# Side Chains at a Minibinder Interface

The starting design is an 89-residue helical minibinder that rests its first and third helices against its target, a polymerase beta nucleotidyltransferase domain-containing protein from Bacillota.

Target: MENTGIKPQVIHEICHLAEQYGIDKVILFGSRARGDYKRVSDIDLAVSGKDVVRFALDVEEETSTLLKFDVVDLNSAMQQELRDSIAAEGRVLYEKI

Starting design: SQKEKKAAVDFILEEADAILEEMVREENRLKNQVAAAAGGQTAIQNSNAARAGSKSPAAREVLAIHDFFASLMKGFKEELRALIKRILQ

Computed backbone of the complex, before any changes:
Amino acid sequence: MENTGIKPQVIHEICHLAEQYGIDKVILFGSRARGDYKRVSDIDLAVSGKDVVRFALDVEEETSTLLKFDVVDLNSAMQQELRDSIAAEGRVLYEKI
Amino acid sequence: SQKEKKAAVDFILEEADAILEEMVREENRLKNQVAAAAGGQTAIQNSNAARAGSKSPAAREVLAIHDFFASLMKGFKEELRALIKRILQ
């Protein structure tokens, strides 16, 4: 995943955890999806699937990065501006077959 | 200075990621070592799934390795995040 500032190993770890918890889709959004991130910017993920809560916990605790994650559930209520941002700038990291 | 604070934080982030990557590699090495010792005839890479459904001594040991590294990584991240917060004050 180019121009996100996220190491390929961390992307692979996110995808592995997504598979483990029955996640259907992981979408990167925010500054790292746009490419205007700062070194300390959070990793913003929009996620749908079975066990989003456990996924969110484990990406924070078990990935090989000190960066913080901000995980939102695509099936939850969210501000329209956020939904529009995900739709316009989102980059799919993981999608179940 | 603010420039020095940013450089220190950037260094900590890079070094922490490297240490975390090493922890993940060591976790995987130990899990593979357990699978090999358990009989040598198993499809070792595929047998990571046995952890989820098996109560064998090998499955329990793999779970223990996983839990140890998860706890170690969590504590490591908490300590370094606190350090970064203090630097940026």
């Amino acid at each position: 995943m180019e121009n996100t500032g996220i190491k390929p190993q961390v992307i692979h770890e996110i995808c592995h955890l997504a598979e483990q918890y029955g996640i259907d889709k992981v979408i990167l959004f925010g500054s790292r999806a746009r490419g205007d991130y700062k070194r300390v910017s959070d990793i913003d993920l929009a996620v749908s699937g079975k066990d989003v809560v456990r996924f969110a916990l484990d990406v924070e605790e078990e990935t090989s990065t000190l960066l913080k994650f901000d995980v939102v559930d695509l099936n939850s209520a969210m501000q329209q501006e956020l939904r529009d941002s995900i739709a316009a700038e989102g980059r799919v990291l993981y999608e179940k077959i | 200075s603010q420039k020095e604070k940013k450089a220190a934080v950037d260094f900590i982030l890079e070094e922490a990621d490297a240490i975390l990557e090493e922890m993940v590699r060591e976790e995987n090495r130990l899990k593979n070592q357990v699978a090999a010792a358990a009989g040598g005839q198993t499809a070792i890479q595929n047998s990571n799934a046995a952890r989820a459904g098996s109560k064998s001594p090998a499955a329990r040991e793999v779970l223990a390795i996983h839990d140890f590294f998860a706890s170690l990584m969590k504590g490591f991240k908490e300590e370094l995040r606190a350090l970064i917060k203090r630097i940026l004050q």

Both helices meet the target's stretch from Glu60 to Lys68, mostly loop, where several binder side chains surround Leu66. Acidic residues on helix 1 also pair with the target's Lys7 and Arg39.

All structures and effects here come from computational prediction, not measurement. Each variant makes replacements in the current lead, the best binder so far.

## The central loop and its flanks

The first variant changes lysine 74 to arginine on helix 3, where the lysine forms a salt bridge with target Glu61. Predicted binding is essentially unchanged, and lysine stays. Arginine touches Glu61 without the bridge, suggesting that this charge pair contributes little.

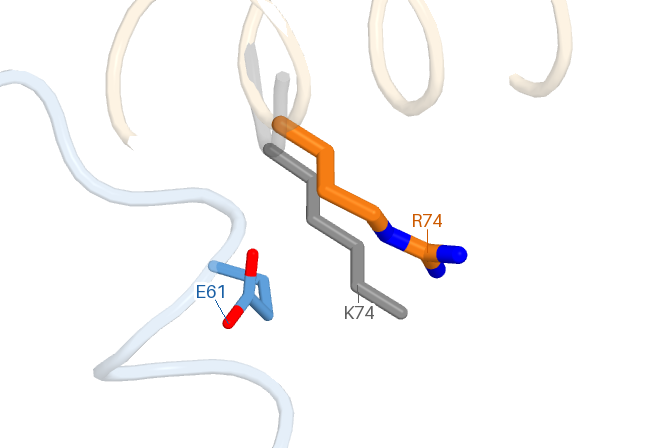
Lysine 74 to arginine beside Glu61, with the old side chain gray, the new one orange and target residues blue. These views use one predicted model apiece and draw its polar contacts as dashes; a bond that most other predictions lack is treated as absent in the text.

Next comes lysine 77 to tyrosine. This helix 3 lysine lies against target Leu66 and hydrogen-bonds to the backbone of Glu60, Thr63 and Thr65. The calculation strongly disfavors the variant and finds no reliable placement for it. A bulky ring probably cannot replace an ammonium group nestled among backbone carbonyls.

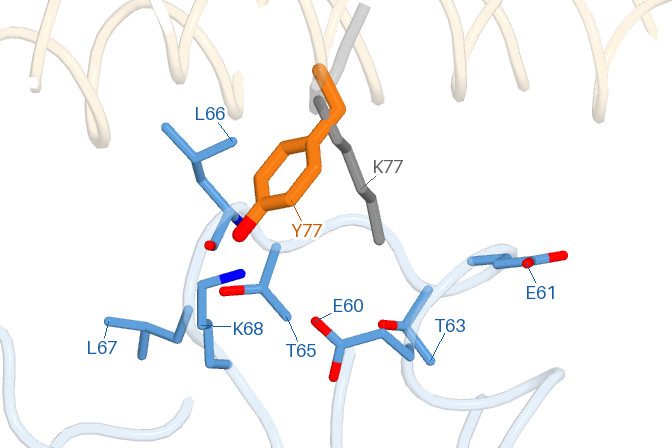
Lysine 77 to tyrosine, overlaid on the earlier pose, near target Glu60, Thr63, Thr65 and Leu66.

On helix 1, glutamate 21 to leucine replaces a residue that pairs with target Lys7 and touches Gln9 and Ser64. The variant is predicted to bind more tightly and becomes the current lead. Leucine keeps the Gln9 and Ser64 contacts without the salt bridge, perhaps because a nonpolar group covers this patch at less cost in shedding water.

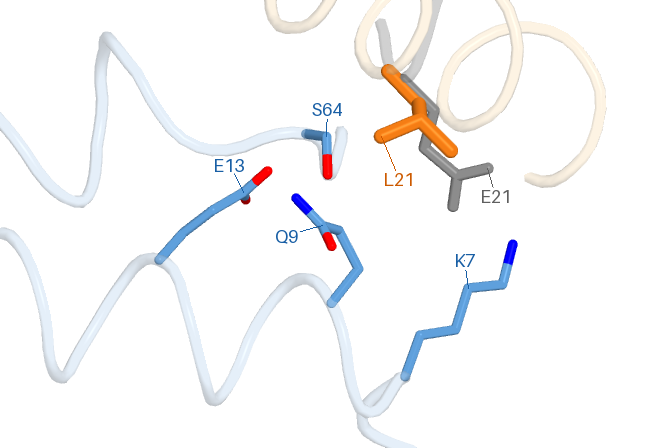
Glutamate 21 to leucine near target Lys7, Gln9 and Ser64.

Leucine 20 to histidine is combined with lysine 77 to aspartate. The leucine rests on target Ser64 and Thr65, while the lysine holds the neighboring backbone. Predicted binding is greatly reduced, and the pose is uncertain. Aspartate cannot donate lysine's hydrogen bonds, a plausible cause, although histidine may also contribute.

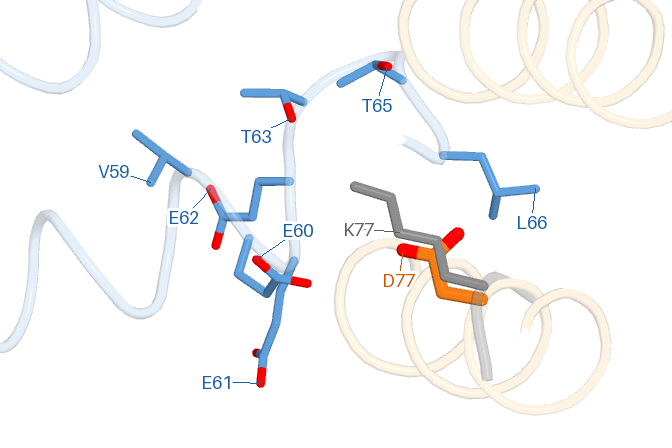
Lysine 77 to aspartate, overlaid on the earlier pose, near target Glu60, Thr63 and Thr65.

Leucine 21 to asparagine revisits the contact with target Gln9 and Ser64. It is expected to reduce affinity, so leucine remains. Asparagine only grazes both residues, consistent with a preference for nonpolar packing here.

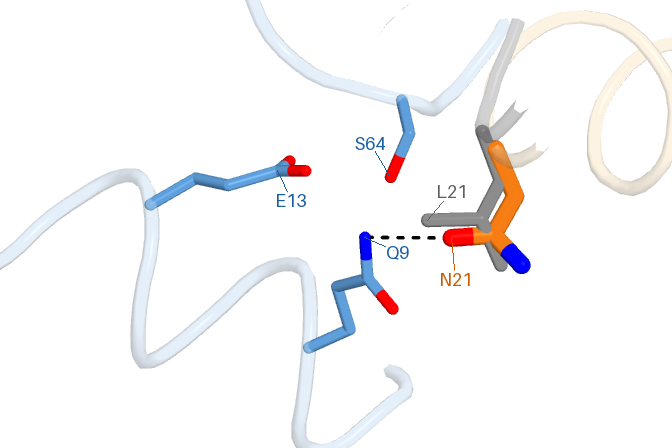
Leucine 21 to asparagine near target Gln9, Glu13 and Ser64.

Alanine 16 to glycine removes a helix 1 methyl group that touches target Leu66. The calculation favors this variant, which becomes the current lead. Glycine hardly reaches Leu66, but binder Leu20 now meets that residue as Arg81 stops packing against it, and binder Lys77 gains a hydrogen bond to Thr63. Although glycine usually destabilizes helices, the extra room may let the loop settle more snugly.

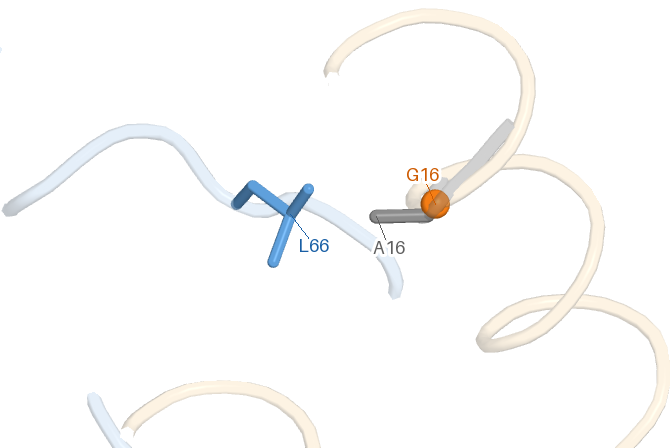
Alanine 16 to glycine beside target Leu66.

Leucine 20 to tyrosine enlarges a side chain now lying against target Ser64, Thr65 and Leu66. The variant is predicted to bind far more weakly. No dependable pose emerges, but the ring is probably too large for this space.

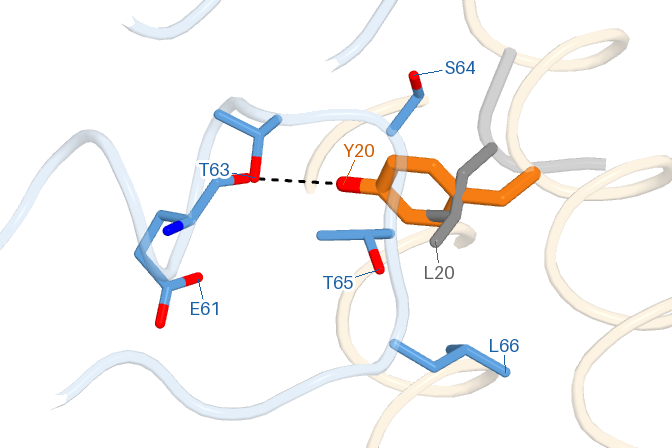
Leucine 20 to tyrosine near target Ser64, Thr65 and Leu66.

## The rim and the surrounding helices

Lysine 74 to arginine is tried on the current lead, where lysine still pairs with target Glu61. Predicted binding is again about the same, and lysine is retained. This time arginine preserves the salt bridge, so the two cations appear interchangeable.

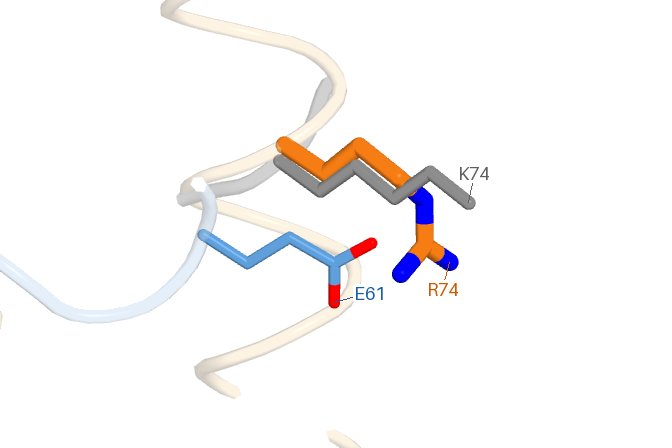
Lysine 74 to arginine opposite target Glu61.

Another variant joins leucine 13 to tyrosine with lysine 74 to isoleucine. The leucine, on helix 1, touches target Arg39 and Leu66, and the lysine pairs with Glu61. The calculation shows no clear preference, and neither is kept. Tyrosine additionally reaches target Val40 and Leu67, isoleucine trades Glu61 for contact with Glu60, and binder Asp10 gains a salt bridge and backbone hydrogen bond with Arg39. Gains and losses may cancel, or both may be small.

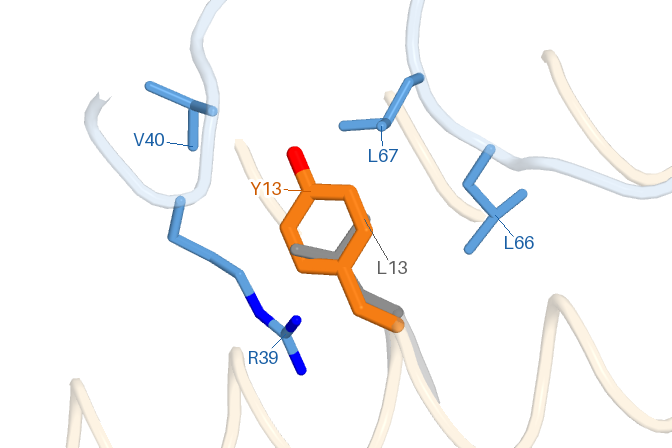
Leucine 13 to tyrosine among target Arg39, Val40, Leu66 and Leu67.

Serine 47 to tyrosine alters a helix 2 position with no consistent target contact. Expected affinity stays level, and the lead stands. Tyrosine meets target Gln20 and hydrogen-bonds to target Tyr21. Binder Arg51 also touches Tyr21 but approaches target Arg54, whose like charge may offset the gain.

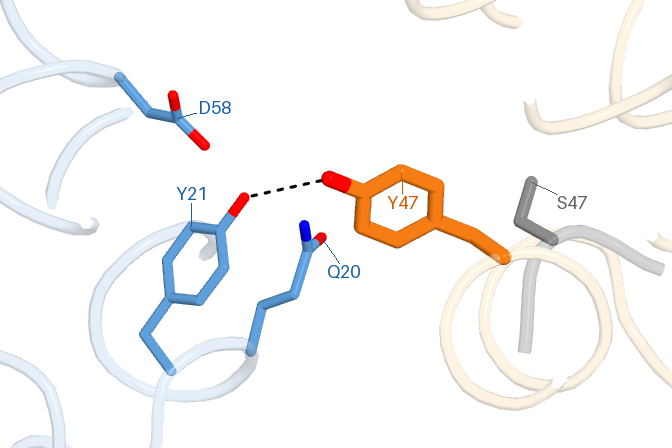
Serine 47 to tyrosine near target Gln20, Tyr21 and Asp58.

Valine 24 to glutamate on helix 1 accompanies arginine 81 to tyrosine on helix 3. The valine brushes target Glu13, Glu62 and Ser64. The arginine pairs with target Glu60, touches Lys68 and hydrogen-bonds to the backbone of Leu66 and Leu67. The combination is expected to reduce affinity sharply and yields no trustworthy pose. Losing arginine's network, adding an acid near target glutamates, or both could be responsible.

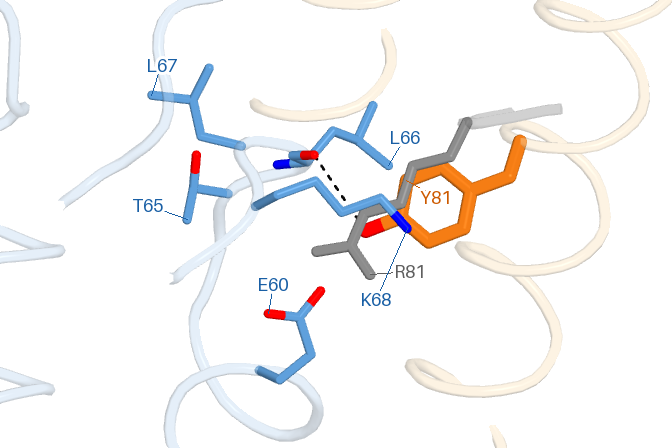
Arginine 81 to tyrosine, overlaid on the earlier pose, near target Glu60, Leu66, Leu67 and Lys68.

Serine 47 to tyrosine and lysine 74 to arginine are now made together, replacing the unengaged serine and the partner of target Glu61. Predicted binding is improved, and this becomes the current lead. Tyrosine lies against target Gln20 and Tyr21, hydrogen-bonding to the latter, while arginine both packs and pairs with Glu61.

Binder Asp10 and Arg51 gain salt bridges to target Arg39 and Asp51, respectively, although target Glu62 loses a hydrogen bond from binder His66 and sits near the like charge of binder Glu27. Neither replacement helps alone, so the benefit may arise from a joint adjustment of the interface.

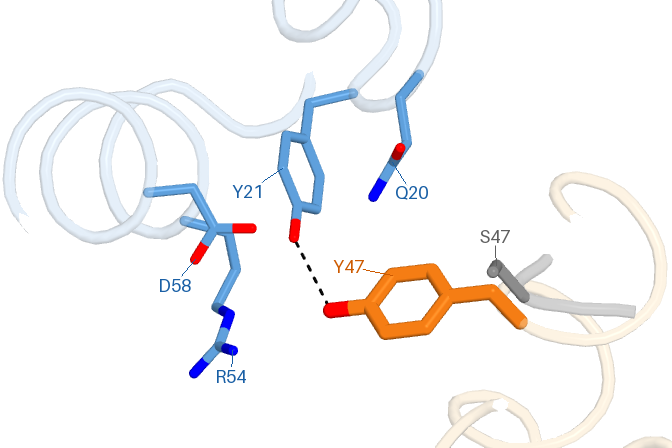
Serine 47 to tyrosine near target Gln20, Tyr21 and Arg54, with the old binder overlaid on the new pose.

## Around the target's Leu66

Aspartate 17 to asparagine neutralizes a helix 1 residue that pairs with target Lys7, touches Thr65 and hydrogen-bonds to the Leu66 backbone. Predicted binding hardly moves, and aspartate stays. Asparagine loses the salt bridge but keeps both loop contacts, suggesting that the charge is dispensable.

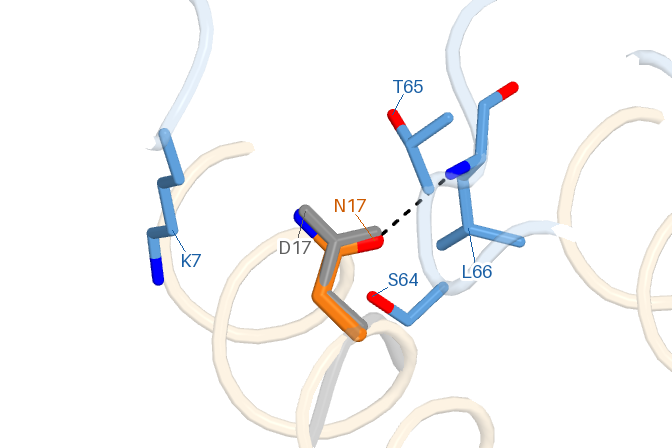
Aspartate 17 to asparagine near target Lys7, Thr65 and Leu66.

Aspartate 17 to isoleucine changes the same residue, alongside leucine 21 to arginine over target Gln9 and Ser64. The variant is strongly disfavored by the calculation. Isoleucine merely skims target Lys7 and Ser64, arginine retains only Gln9, and other helix 1 contacts with Arg39 and Thr65 disappear. The missing backbone hydrogen bond and a charge at position 21 are both plausible causes, which this variant cannot separate.

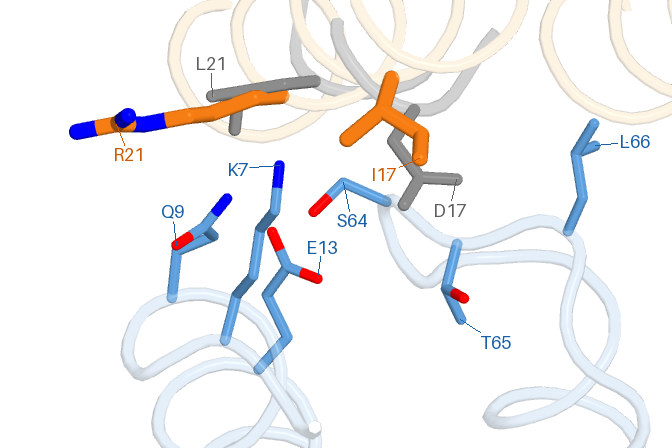
Aspartate 17 to isoleucine and leucine 21 to arginine near target Lys7, Gln9, Ser64 and Leu66.

On helix 3, alanine 70 to glycine is paired with leucine 80 to lysine. The alanine makes a backbone hydrogen bond with target Glu62, and the leucine touches Leu66. Predicted binding is about equal, so neither is adopted. Glycine lightly contacts target Glu61 and Glu62, while both lysine and binder Phe76 meet Leu66. Lysine's hydrocarbon stem may stand in for leucine.

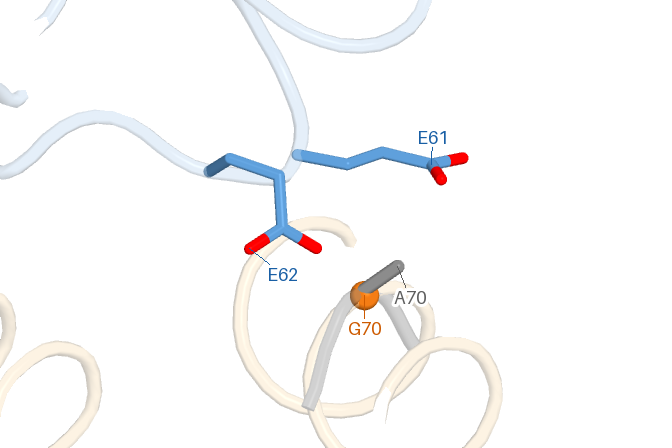
Alanine 70 to glycine beside target Glu61 and Glu62.

Leucine 13 to phenylalanine changes the side chain resting on target Arg39 and Leu66. The calculation rates the two alike, and leucine remains. The ring adds contacts with target Val40 and Leu67, while binder Arg51 loses its bridge to target Asp51. A wider footprint here apparently brings no net benefit.

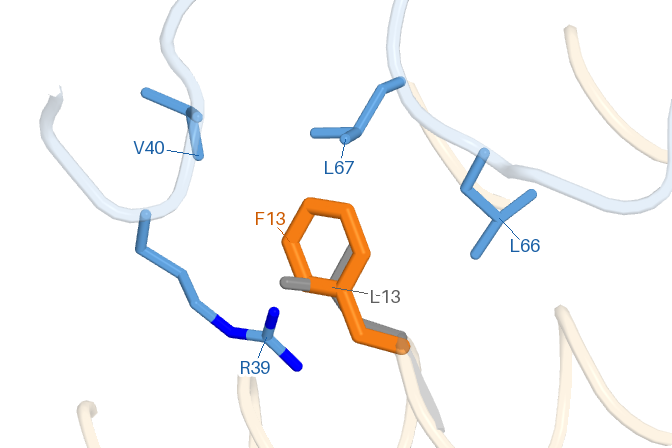
Leucine 13 to phenylalanine among target Arg39, Val40, Leu66 and Leu67.

## The interface as a whole

The best design carries alanine 16 to glycine, glutamate 21 to leucine, serine 47 to tyrosine and lysine 74 to arginine. It has a confidently modelled interface and is predicted to bind far more tightly than the start.

Final design: SQKEKKAAVDFILEEGDAILLEMVREENRLKNQVAAAAGGQTAIQNYNAARAGSKSPAAREVLAIHDFFASLMRGFKEELRALIKRILQ

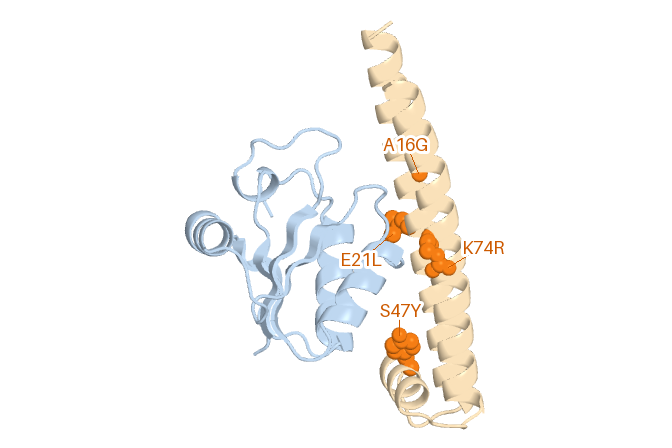
The final complex, with the target pale blue, the binder pale orange and side chains that differ from the start as orange spheres.

The predictions favor a binder that hydrogen-bonds to the backbone of the target's central loop while enclosing its Leu66. Binder Lys77 is the clearest anchor. Arg81 and an aspartate or asparagine at 17 appear to share that role, although the losses at those positions come only from paired replacements.

For packing, the calculation prefers leucines at binder positions 20 and 21, with glycine leaving room at 16. At the rim it favors Tyr47 and Arg74 together, while positions 13, 70 and 80 tolerate the alternatives tried. It argues against tyrosine at 20 or 77, polar side chains at 21, and combinations that give up hydrogen bonds to the loop's backbone.